The surface of the REDY-like protein HapK covered by this nanobody was a patchwork of short helices, exposed strand residues and loops. It offered small alanines and glycines, a few larger nonpolar side chains and scattered charges.

Target sequence: MARQVLLLTYTPRSDVDLDAYHSWLREVDNPFFNGRPAVHRYVNYRVTGAVLGSERFTHFDLLEIEGSGGAGAVFGDPEIARFARDWVRLWGADPDPDSPDQSVNYHVLECEAVAWPVR

Starting nanobody sequence: QVQLQESGGGLVAAGGSLRLSCAASGNTFIIYEMGWYRQAPGKERELVASINSRGNTDYADSVKGRFTISRDNAKNTVYLAMASLKPEDTAVYYCAAFAPELDARGRPLPVFIMYWGQGTQVTVSS

The predicted pose of the binder on its target:
């Protein structure tokens, strides 16, 4: 059975202290999500540069979902909703009223594996 | 915020059929999941059927084989075809949408909530 994955891409607000944000990811965010029943494995990444192309976001998370429930299994948890409100308040992407691409610079993408390693 | 408008409820004899519909308005983005819940007097609201934006469905065991949910993503509208209705299907049926909460300017936040319609009564006479 192929595991479902959420790809979460985002850029924290421009006034965020990144060291503080990364400490919060290690101490609060990562343990919280990895403790949720719907979450198999959750890893936070920082983009360190573009080898080719342009940086569209500074951070992304990979969230492997336990079972087959998709994004609804994760985001339907009231504790995750409460946690997400805290993220928006503390770190969230700037709402940019003039941005044609993003009203909040945060994307949640539902993914499936297309190929899986044989060995 | 997302607003939901149900239609199609009413009184029907046991064994009959009804078709409920629900249109979402208030934003043009795709709603992740829409569905129907029901609440009979003295009971808790329970899931009847749901369908996500990719067409994956979930049904309560009590309605499998009798009810069919479908969705028109372009219209953000969900439908519930109910067949072989029984008196125990009598309830207020609520449309629900699982979608981002909106900020003051109507833009989606990375917080997902359940939006609810006002409900439509379905009564199945024996």
């Amino acid at each position: 059975m192929a595991r479902q994955v959420l790809l979460l891409t985002y850029t924290p607000r421009s006034d965020v202290d990144l060291d503080a944000y990364h400490s919060w990811l290690r101490e609060v965010d990562n343990p919280f999500f990895n403790g949720r029943p719907a979450v198999h494995r959750y890893v936070n990444y920082r983009v360190t540069g573009a080898v080719l192309g342009s940086e569209r976001f500074t951070h992304f998370d990979l969230l492997e979902i336990e079972g087959s429930g998709g994004a609804g299994a994760v985001f339907g948890d009231p504790e995750i909703a409460r946690f997400a409100r805290d993220w928006v308040r503390l770190w969230g992407a700037d709402p940019d009223p003039d941005s044609p691409d993003q009203s909040v610079n945060y994307h949640v993408l539902e993914c499936e594996a297309v190929a899986w390693p044989v060995r | 915020q997302v607003q939901l408008q149900e239609s199609g409820g009413g009184l029907v004899a046991a064994g009959g059929s009804l078709r409920l519909s629900c249109a979402a308005s208030g934003n043009t983005f795709i709603i992740y999941e829409m569905g129907w819940y029901r609440q009979a007097p003295g009971k808790e609201r329970e899931l009847v059927a749901s369908i996500n934006s990719r067409g994956n469905t979930d049904y309560a065991d009590s309605v499998k084989g009798r009810f069919t949910i479908s969705r028109d993503n372009a219209k953000n509208t969900v439908y519930l075809a109910m067949a072989s209705l029984k008196p125990e299907d009598t309830a207020v049926y609520y449309c629900a949408a699982f979608a981002p909460e909106l900020d003051a300017r109507g833009r989606p936040l990375p917080v997902f909530i359940m939006y609810w319609g006002q409900g439509t009564q379905v009564t199945v006479s024996s």

Residues are numbered sequentially along each chain, not by an antibody scheme, and every swap was made in the binder. All structures and binding effects described here came from computation rather than experiment.

At the start, the binder's Tyr32 in CDR1 lay against the target's Ala71 and Gly72, hydrogen-bonding to their backbone and to target Glu110. In CDR3, Phe98 and Phe112 met the target's Phe75, Glu101 formed a salt bridge with target Arg85, and Pro110 and Val111 covered the helix carrying that arginine. This design was the first running best.

The first mutant combined Tyr32 to Glu, Glu101 to His and Val111 to Glu, and predicted affinity decreased sharply. It could not be placed reliably on the target. A glutamate at binder position 32 would face the target's like-charged Glu110, histidine would probably weaken the pairing with target Arg85, and a charge would replace the nonpolar valine. Any of these could have contributed.

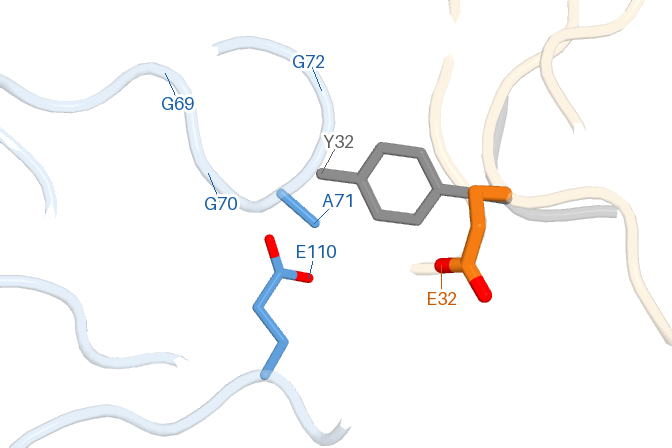
Tyr32 to Glu, overlaid on the earlier pose near target Ala71, Gly72 and Glu110, with the old side chain gray, the new one orange and target residues blue. Here and below, any dashes link polar atoms that lie close in one sampled model; the discussion ignores those that don't recur across predictions.

Arg105 to Phe, Pro108 to Ser and Phe112 to Asp, all in CDR3, gave a far poorer predicted binder. The arginine had rested on target Pro97, the proline had grazed target Val104, and the phenylalanine had met target Phe75. No dependable pose emerged, but pressing a carboxylate against an aromatic face seemed the likeliest cost.

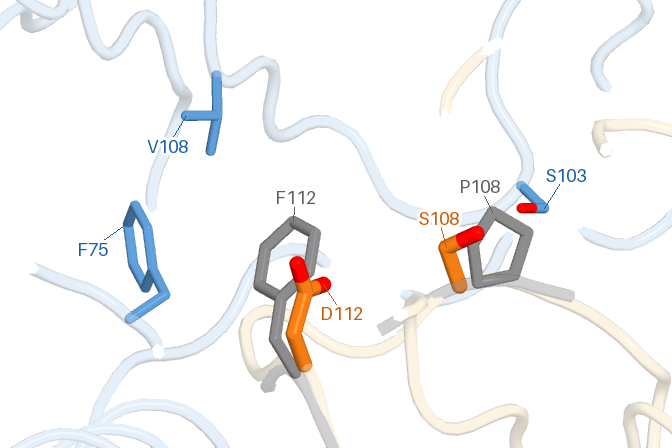
Phe112 to Asp and Pro108 to Ser, overlaid on the earlier pose near target Phe75, Ser103 and Val108.

With Arg107 to Glu and Val111 to Ala, computed binding went down steeply, and the binder's position became uncertain. Arg107 had skimmed a target loop containing Asp96, which might repel a glutamate. Alanine would also cover less of the target's Ala84 and Arg85 than valine had.

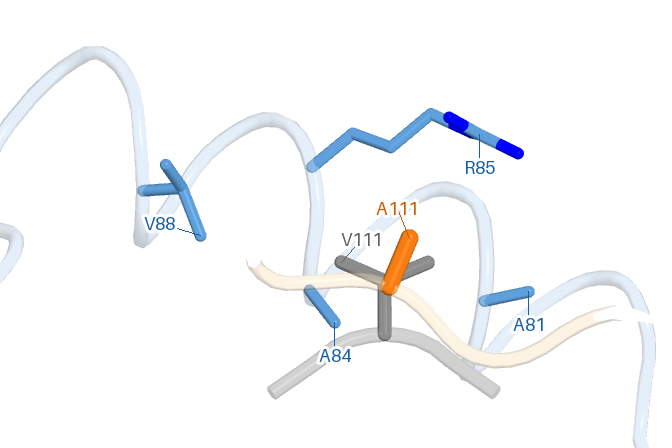
Val111 to Ala, overlaid on the earlier pose near target Ala81, Ala84, Arg85 and Val88.

Next came Phe98 to Leu, Arg105 to Thr and Pro108 to Leu, and predicted affinity increased. Leu98 kept the contacts with target Phe75 and Gly76 and added Gly72. Leu108 formed backbone-to-backbone hydrogen bonds with the target's Asp101 and Ser103, plausibly helped by the amide hydrogen that proline lacks. Nearby, the binder's Asp103 bonded to target Ser103, and Arg107 settled against target Asp101 and Gln102. Thr105 made no lasting contact, and Tyr32 lost its bond to target Gly72. Credit could not be divided among the swaps, and all three entered the running best.

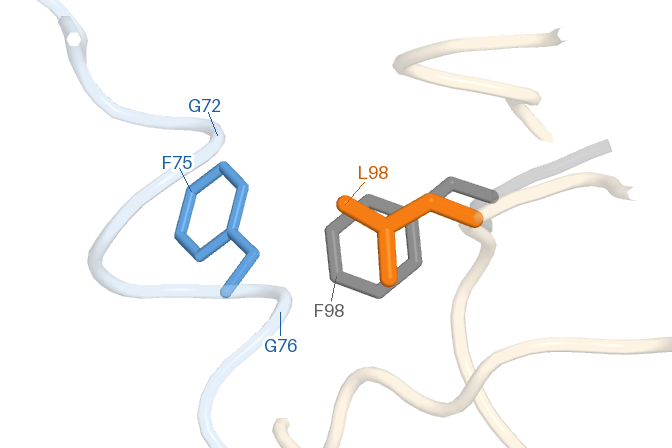
Phe98 to Leu beside target Gly72, Phe75 and Gly76.

Asp103 to Leu, Leu108 to Gln and Ile113 to Glu were together expected to hurt. Glu113 gained a salt bridge with target Arg85, but Leu103 could not keep the hydrogen bond to target Ser103, and Gln108 lost the backbone bonds to that loop. The binder's Arg107 and Pro110 shed contacts too. A new ion pair apparently did not pay for the loosened loop.

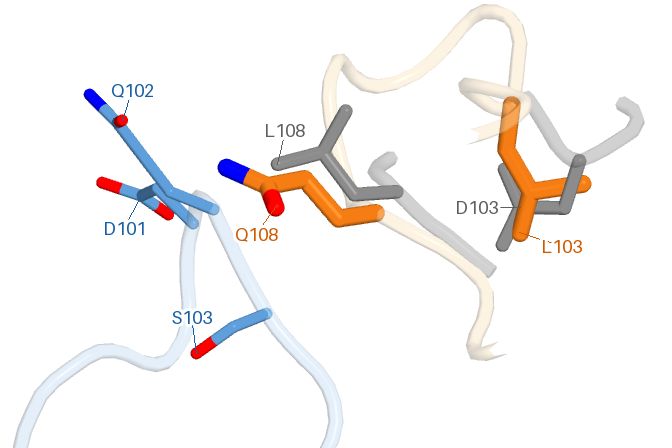
Leu108 to Gln and Asp103 to Leu beside target Asp101, Gln102 and Ser103.

A mutant carrying Tyr32 to Trp, Glu101 to Tyr and Arg107 to His was a much poorer predicted binder, with no trustworthy placement. Tryptophan lacks the hydroxyl that probably bonded to target Glu110, tyrosine cannot form a salt bridge with target Arg85, and histidine has less reach than the arginine that lay along the target's Asp101 to Ser103.

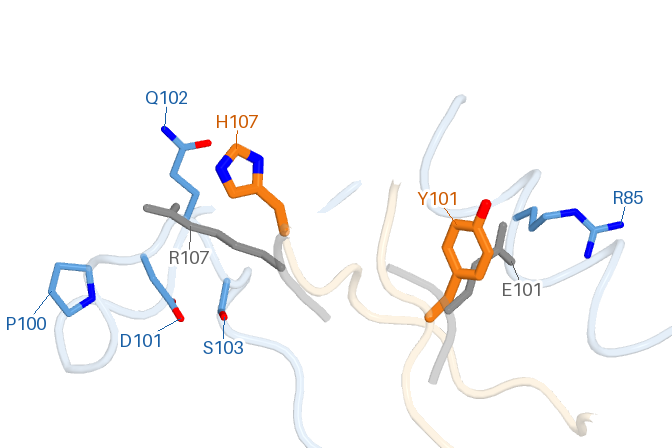
Arg107 to His and Glu101 to Tyr beside target Arg85, Asp101, Gln102 and Ser103.

Computed binding also went far down with Arg107 to Val, Val111 to Met and Phe112 to Met. The pose was unresolved. Valine would probably fall short of the target loop that Arg107 had covered, while flexible methionines might fit less snugly against the target's Ala84 and Phe75 than the more rigid originals.

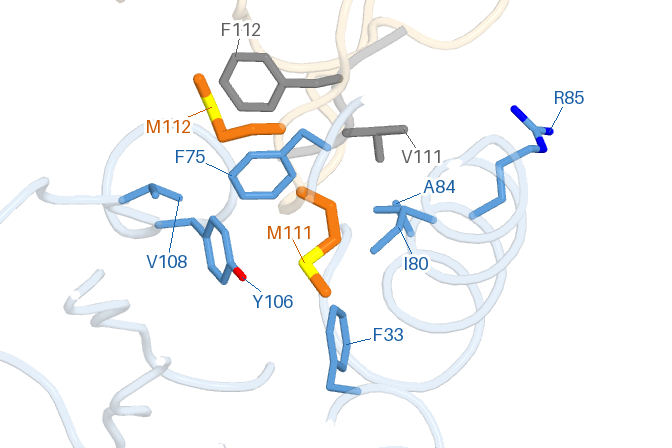
Val111 to Met and Phe112 to Met beside target Phe75, Ala84, Arg85 and Val108.

Pairing Tyr32 to Trp with Val111 to Ala was expected to hurt badly, and again left the complex ill-defined. The larger ring may have crowded the target's Ala71 and Gly72, and the smaller side chain may have left a gap over target Ala81, Ala84 and Arg85. Both swaps had appeared before, but neither alone.

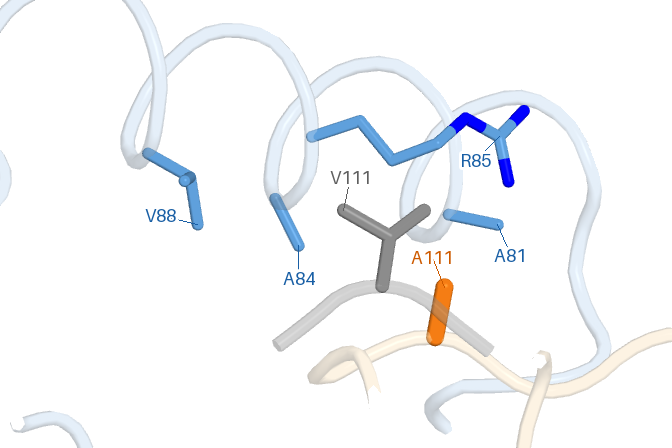
Val111 to Ala beside target Ala81, Ala84, Arg85 and Val88.

Asp58 to Asn and Phe112 to Leu made a better predicted binder. In CDR2, the aspartate had held no consistent contact, whereas Asn58 hydrogen-bonded to target Gln4 and lay against target Ser68 and Gly69. A neutral amide can both donate and accept hydrogen bonds, and is easier to bury than a carboxylate. Leu112 still met target Phe75. The binder's Glu33 gained bonds to the backbone of target Ala71 and Gly72, though it came near the like-charged target Glu110, and the binder's Asp103 lost its bond. Both swaps were carried into the running best.

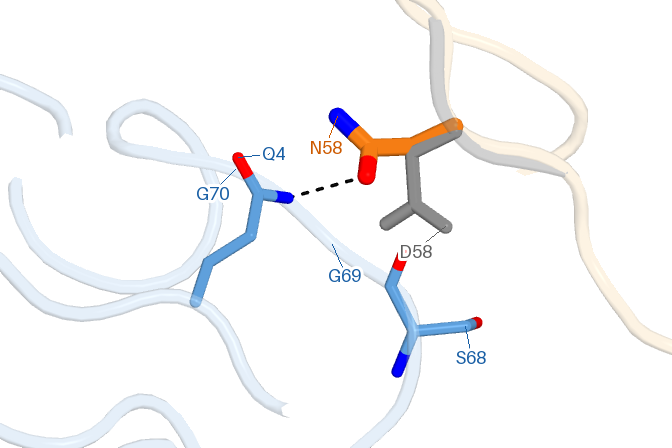
Asp58 to Asn beside target Gln4, Ser68, Gly69 and Gly70, with the old binder overlaid on the new pose.

Predicted affinity decreased on combining Ser53 to Glu, Asn58 to Ser and Pro100 to Leu. Binder positions 53 and 100 had no settled contact before or after. The visible loss was at position 58, where serine only brushed the target's Gln4 and Ser68, presumably too short to keep the asparagine's hydrogen bond.

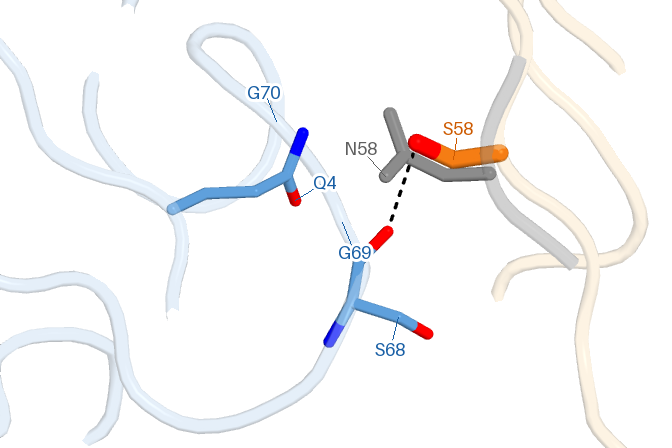
Asn58 to Ser beside target Gln4, Ser68, Gly69 and Gly70.

For Asn58 to His, Tyr59 to Trp and Val111 to Tyr, computed binding went down. His58 touched target Gln4 without hydrogen-bonding to it. Trp59 preserved the backbone bond to target Ser68, and Tyr111 stayed on the target helix, trading Ala81 for Val88. The loss at position 58 again suggested that asparagine's geometry mattered, although the larger rings could have shared the blame.

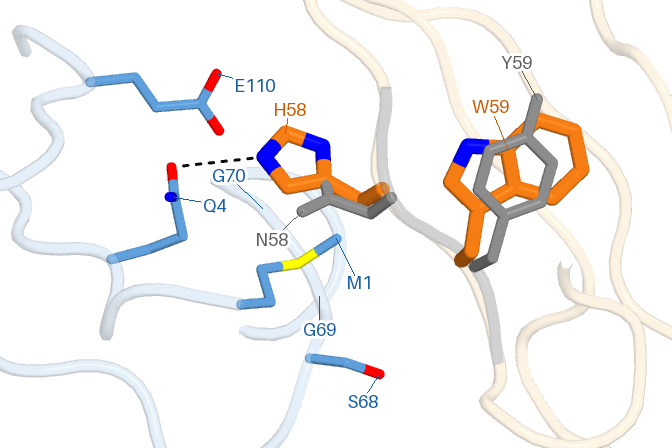
Asn58 to His and Tyr59 to Trp beside target Gln4, Ser68, Gly69 and Gly70.

Pro110 to Asp with Met114 to Pro produced a far poorer predicted binder, lacking any credible pose. The proline had sat against the target's Val88 and Val104, poor neighbors for a charge. The methionine had covered target Gly72 and Gly76, and a proline there would shorten its reach and might distort CDR3.

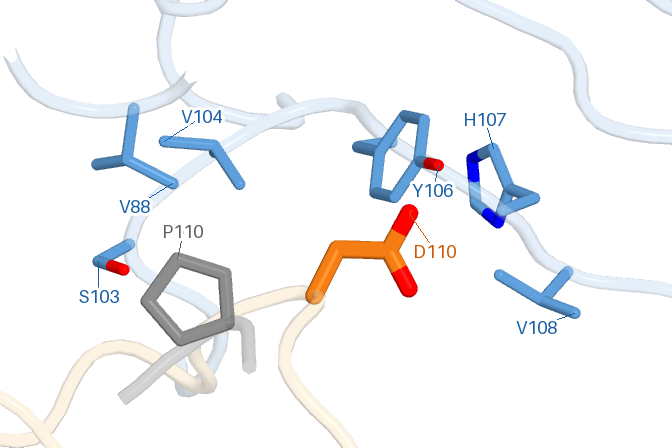
Pro110 to Asp, overlaid on the earlier pose near target Val88, Val104 and Tyr106.

Glu33 to Ser, Asn52 to Arg and Ile113 to Val brought a large decrease in predicted affinity. Glu33 had bonded to the backbone of target Ala71 and Gly72, Asn52 had bonded to target Glu110, and Ile113 had been peripheral. Removing an acid and adding a base near that glutamate looked sensible by charge alone, yet no convincing complex formed. Perhaps serine was too short and arginine too bulky.

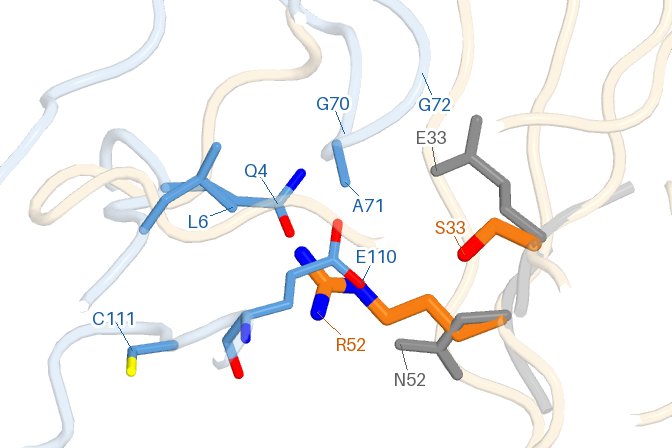
Glu33 to Ser and Asn52 to Arg, overlaid on the earlier pose near target Ala71, Gly72 and Glu110.

The mutant with Leu108 to Arg, Leu112 to Met and Met114 to Phe was a poorer predicted binder. Leu108 had only grazed target Ser103 in the running best, whereas Arg108 restored the backbone pairing, formed a salt bridge with target Asp101 and bonded to target Gln102. Met112 kept target Phe75. However, Phe114 lost target Gly72, and the binder's Glu33 lost its backbone bonds, although Tyr32 gained a bond to target Ala71. Losses at the helix may have outweighed gains at the loop.

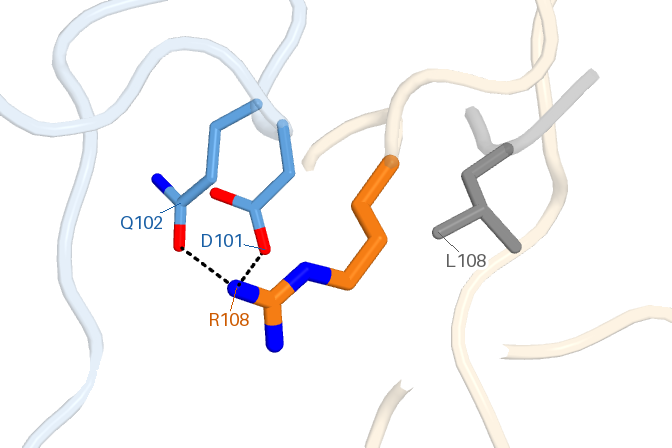
Leu108 to Arg beside target Asp101 and Gln102.

Asn52 to Gly and Glu101 to Asp sent computed binding far down. Asp101 in the binder still formed the salt bridge with target Arg85, but Gly52 gave up the hydrogen bond to target Glu110. That loss, perhaps with added flexibility in CDR2, was the more evident explanation.

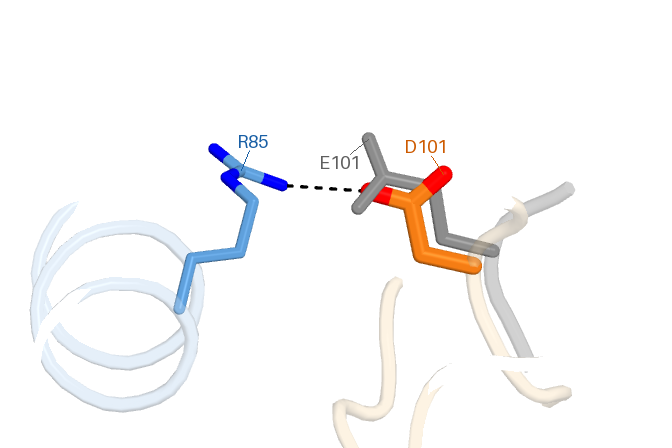
Glu101 to Asp beside target Arg85.

Tyr59 to Ile, Leu98 to Ile and Val111 to Ser were expected to hurt greatly. Ile59 lost the backbone bond to target Ser68, Ile98 lost target Gly72, and Ser111 hardly reached target Ala84 and Arg85. The binder's Glu33 and Asn58 also lost their earlier hydrogen bonds. New contacts, including one from Asn58 to the backbone of target Ser68, evidently did not compensate.

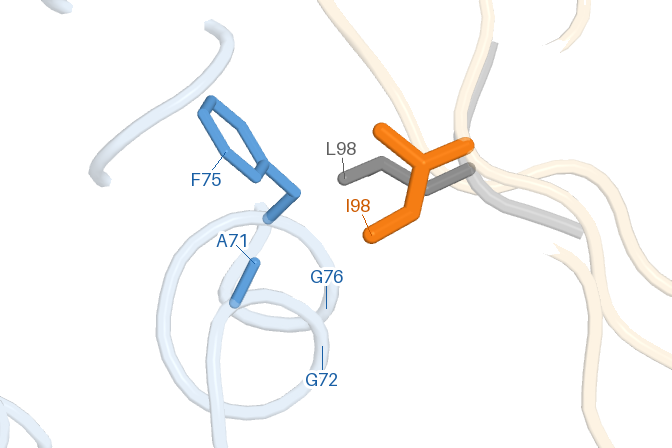
Leu98 to Ile beside target Ala71, Gly72, Phe75 and Gly76.

With Leu98 to Ile, Pro110 to Phe and Leu112 to Lys, predicted affinity decreased heavily and no pose could be trusted. Both leucines had met target Phe75, which now faced a differently branched side chain and a charged one. Phenylalanine may also have overfilled the proline's place against target Val88 and Val104.

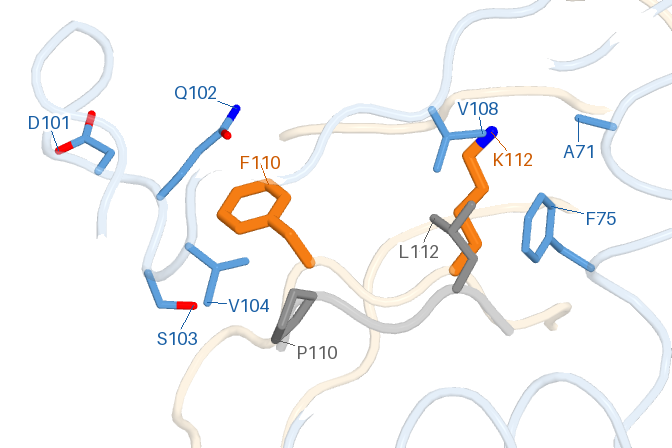
Pro110 to Phe and Leu112 to Lys, overlaid on the earlier pose near target Phe75, Val104 and Val108.

Phe29 to Ser, Ala104 to Ser and Leu112 to Phe yielded a better predicted binder. Neither serine site engaged the target consistently, before or after. The restored Phe112 reached target Val108 as well as Phe75, suggesting that the ring filled this nonpolar patch more fully, though indirect effects of the serines remained possible. This mutant became the running best.

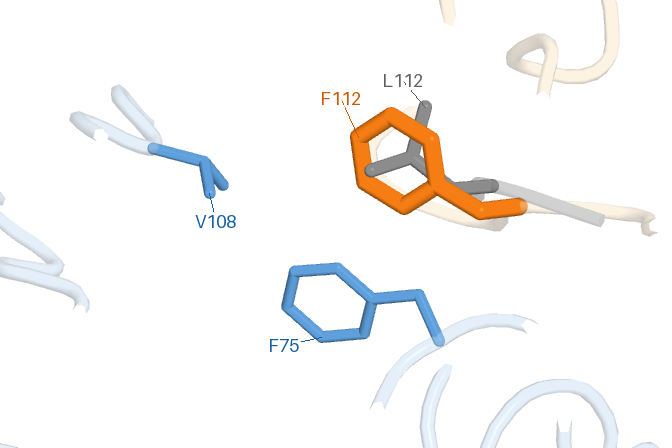
Leu112 to Phe beside target Phe75 and Val108.

That design was the best overall, a far better predicted binder than the start, with a confidently modelled interface. It retained Phe29 to Ser, Asp58 to Asn, Phe98 to Leu, Ala104 to Ser, Arg105 to Thr and Pro108 to Leu.

Final sequence: QVQLQESGGGLVAAGGSLRLSCAASGNTSIIYEMGWYRQAPGKERELVASINSRGNTNYADSVKGRFTISRDNAKNTVYLAMASLKPEDTAVYYCAALAPELDSTGRLLPVFIMYWGQGTQVTVSS

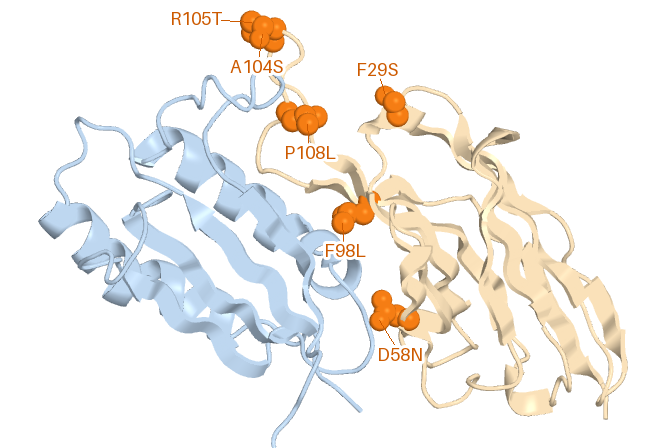
The whole final complex, with the target pale blue, the binder pale orange and side chains that differ from the start as orange spheres.

Since swaps always came in groups, the preferences at single positions remained inferences. The predictions favored nonpolar cover from CDR3: Leu98 and Phe112 around the target's Phe75, Met114 over its helical glycines, and compact Pro110 and Val111 against its Val88 and Ala84. They favored well-matched polar partners around this core, with Tyr32 and Asn52 for target Glu110, Glu33 for the backbone of target Ala71 and Gly72, Asn58 for target Gln4, Tyr59 beside target Ser68 and Glu101 for target Arg85. The target's Asp101 to Ser103 loop was best served by the binder's Asp103, a long Arg107 and a backbone at position 108 free to pair with it.

The predictions argued against charges at binder positions 110 to 112, against shrinking Val111 or enlarging Tyr32, and against gaining a salt bridge at the expense of established hydrogen bonds.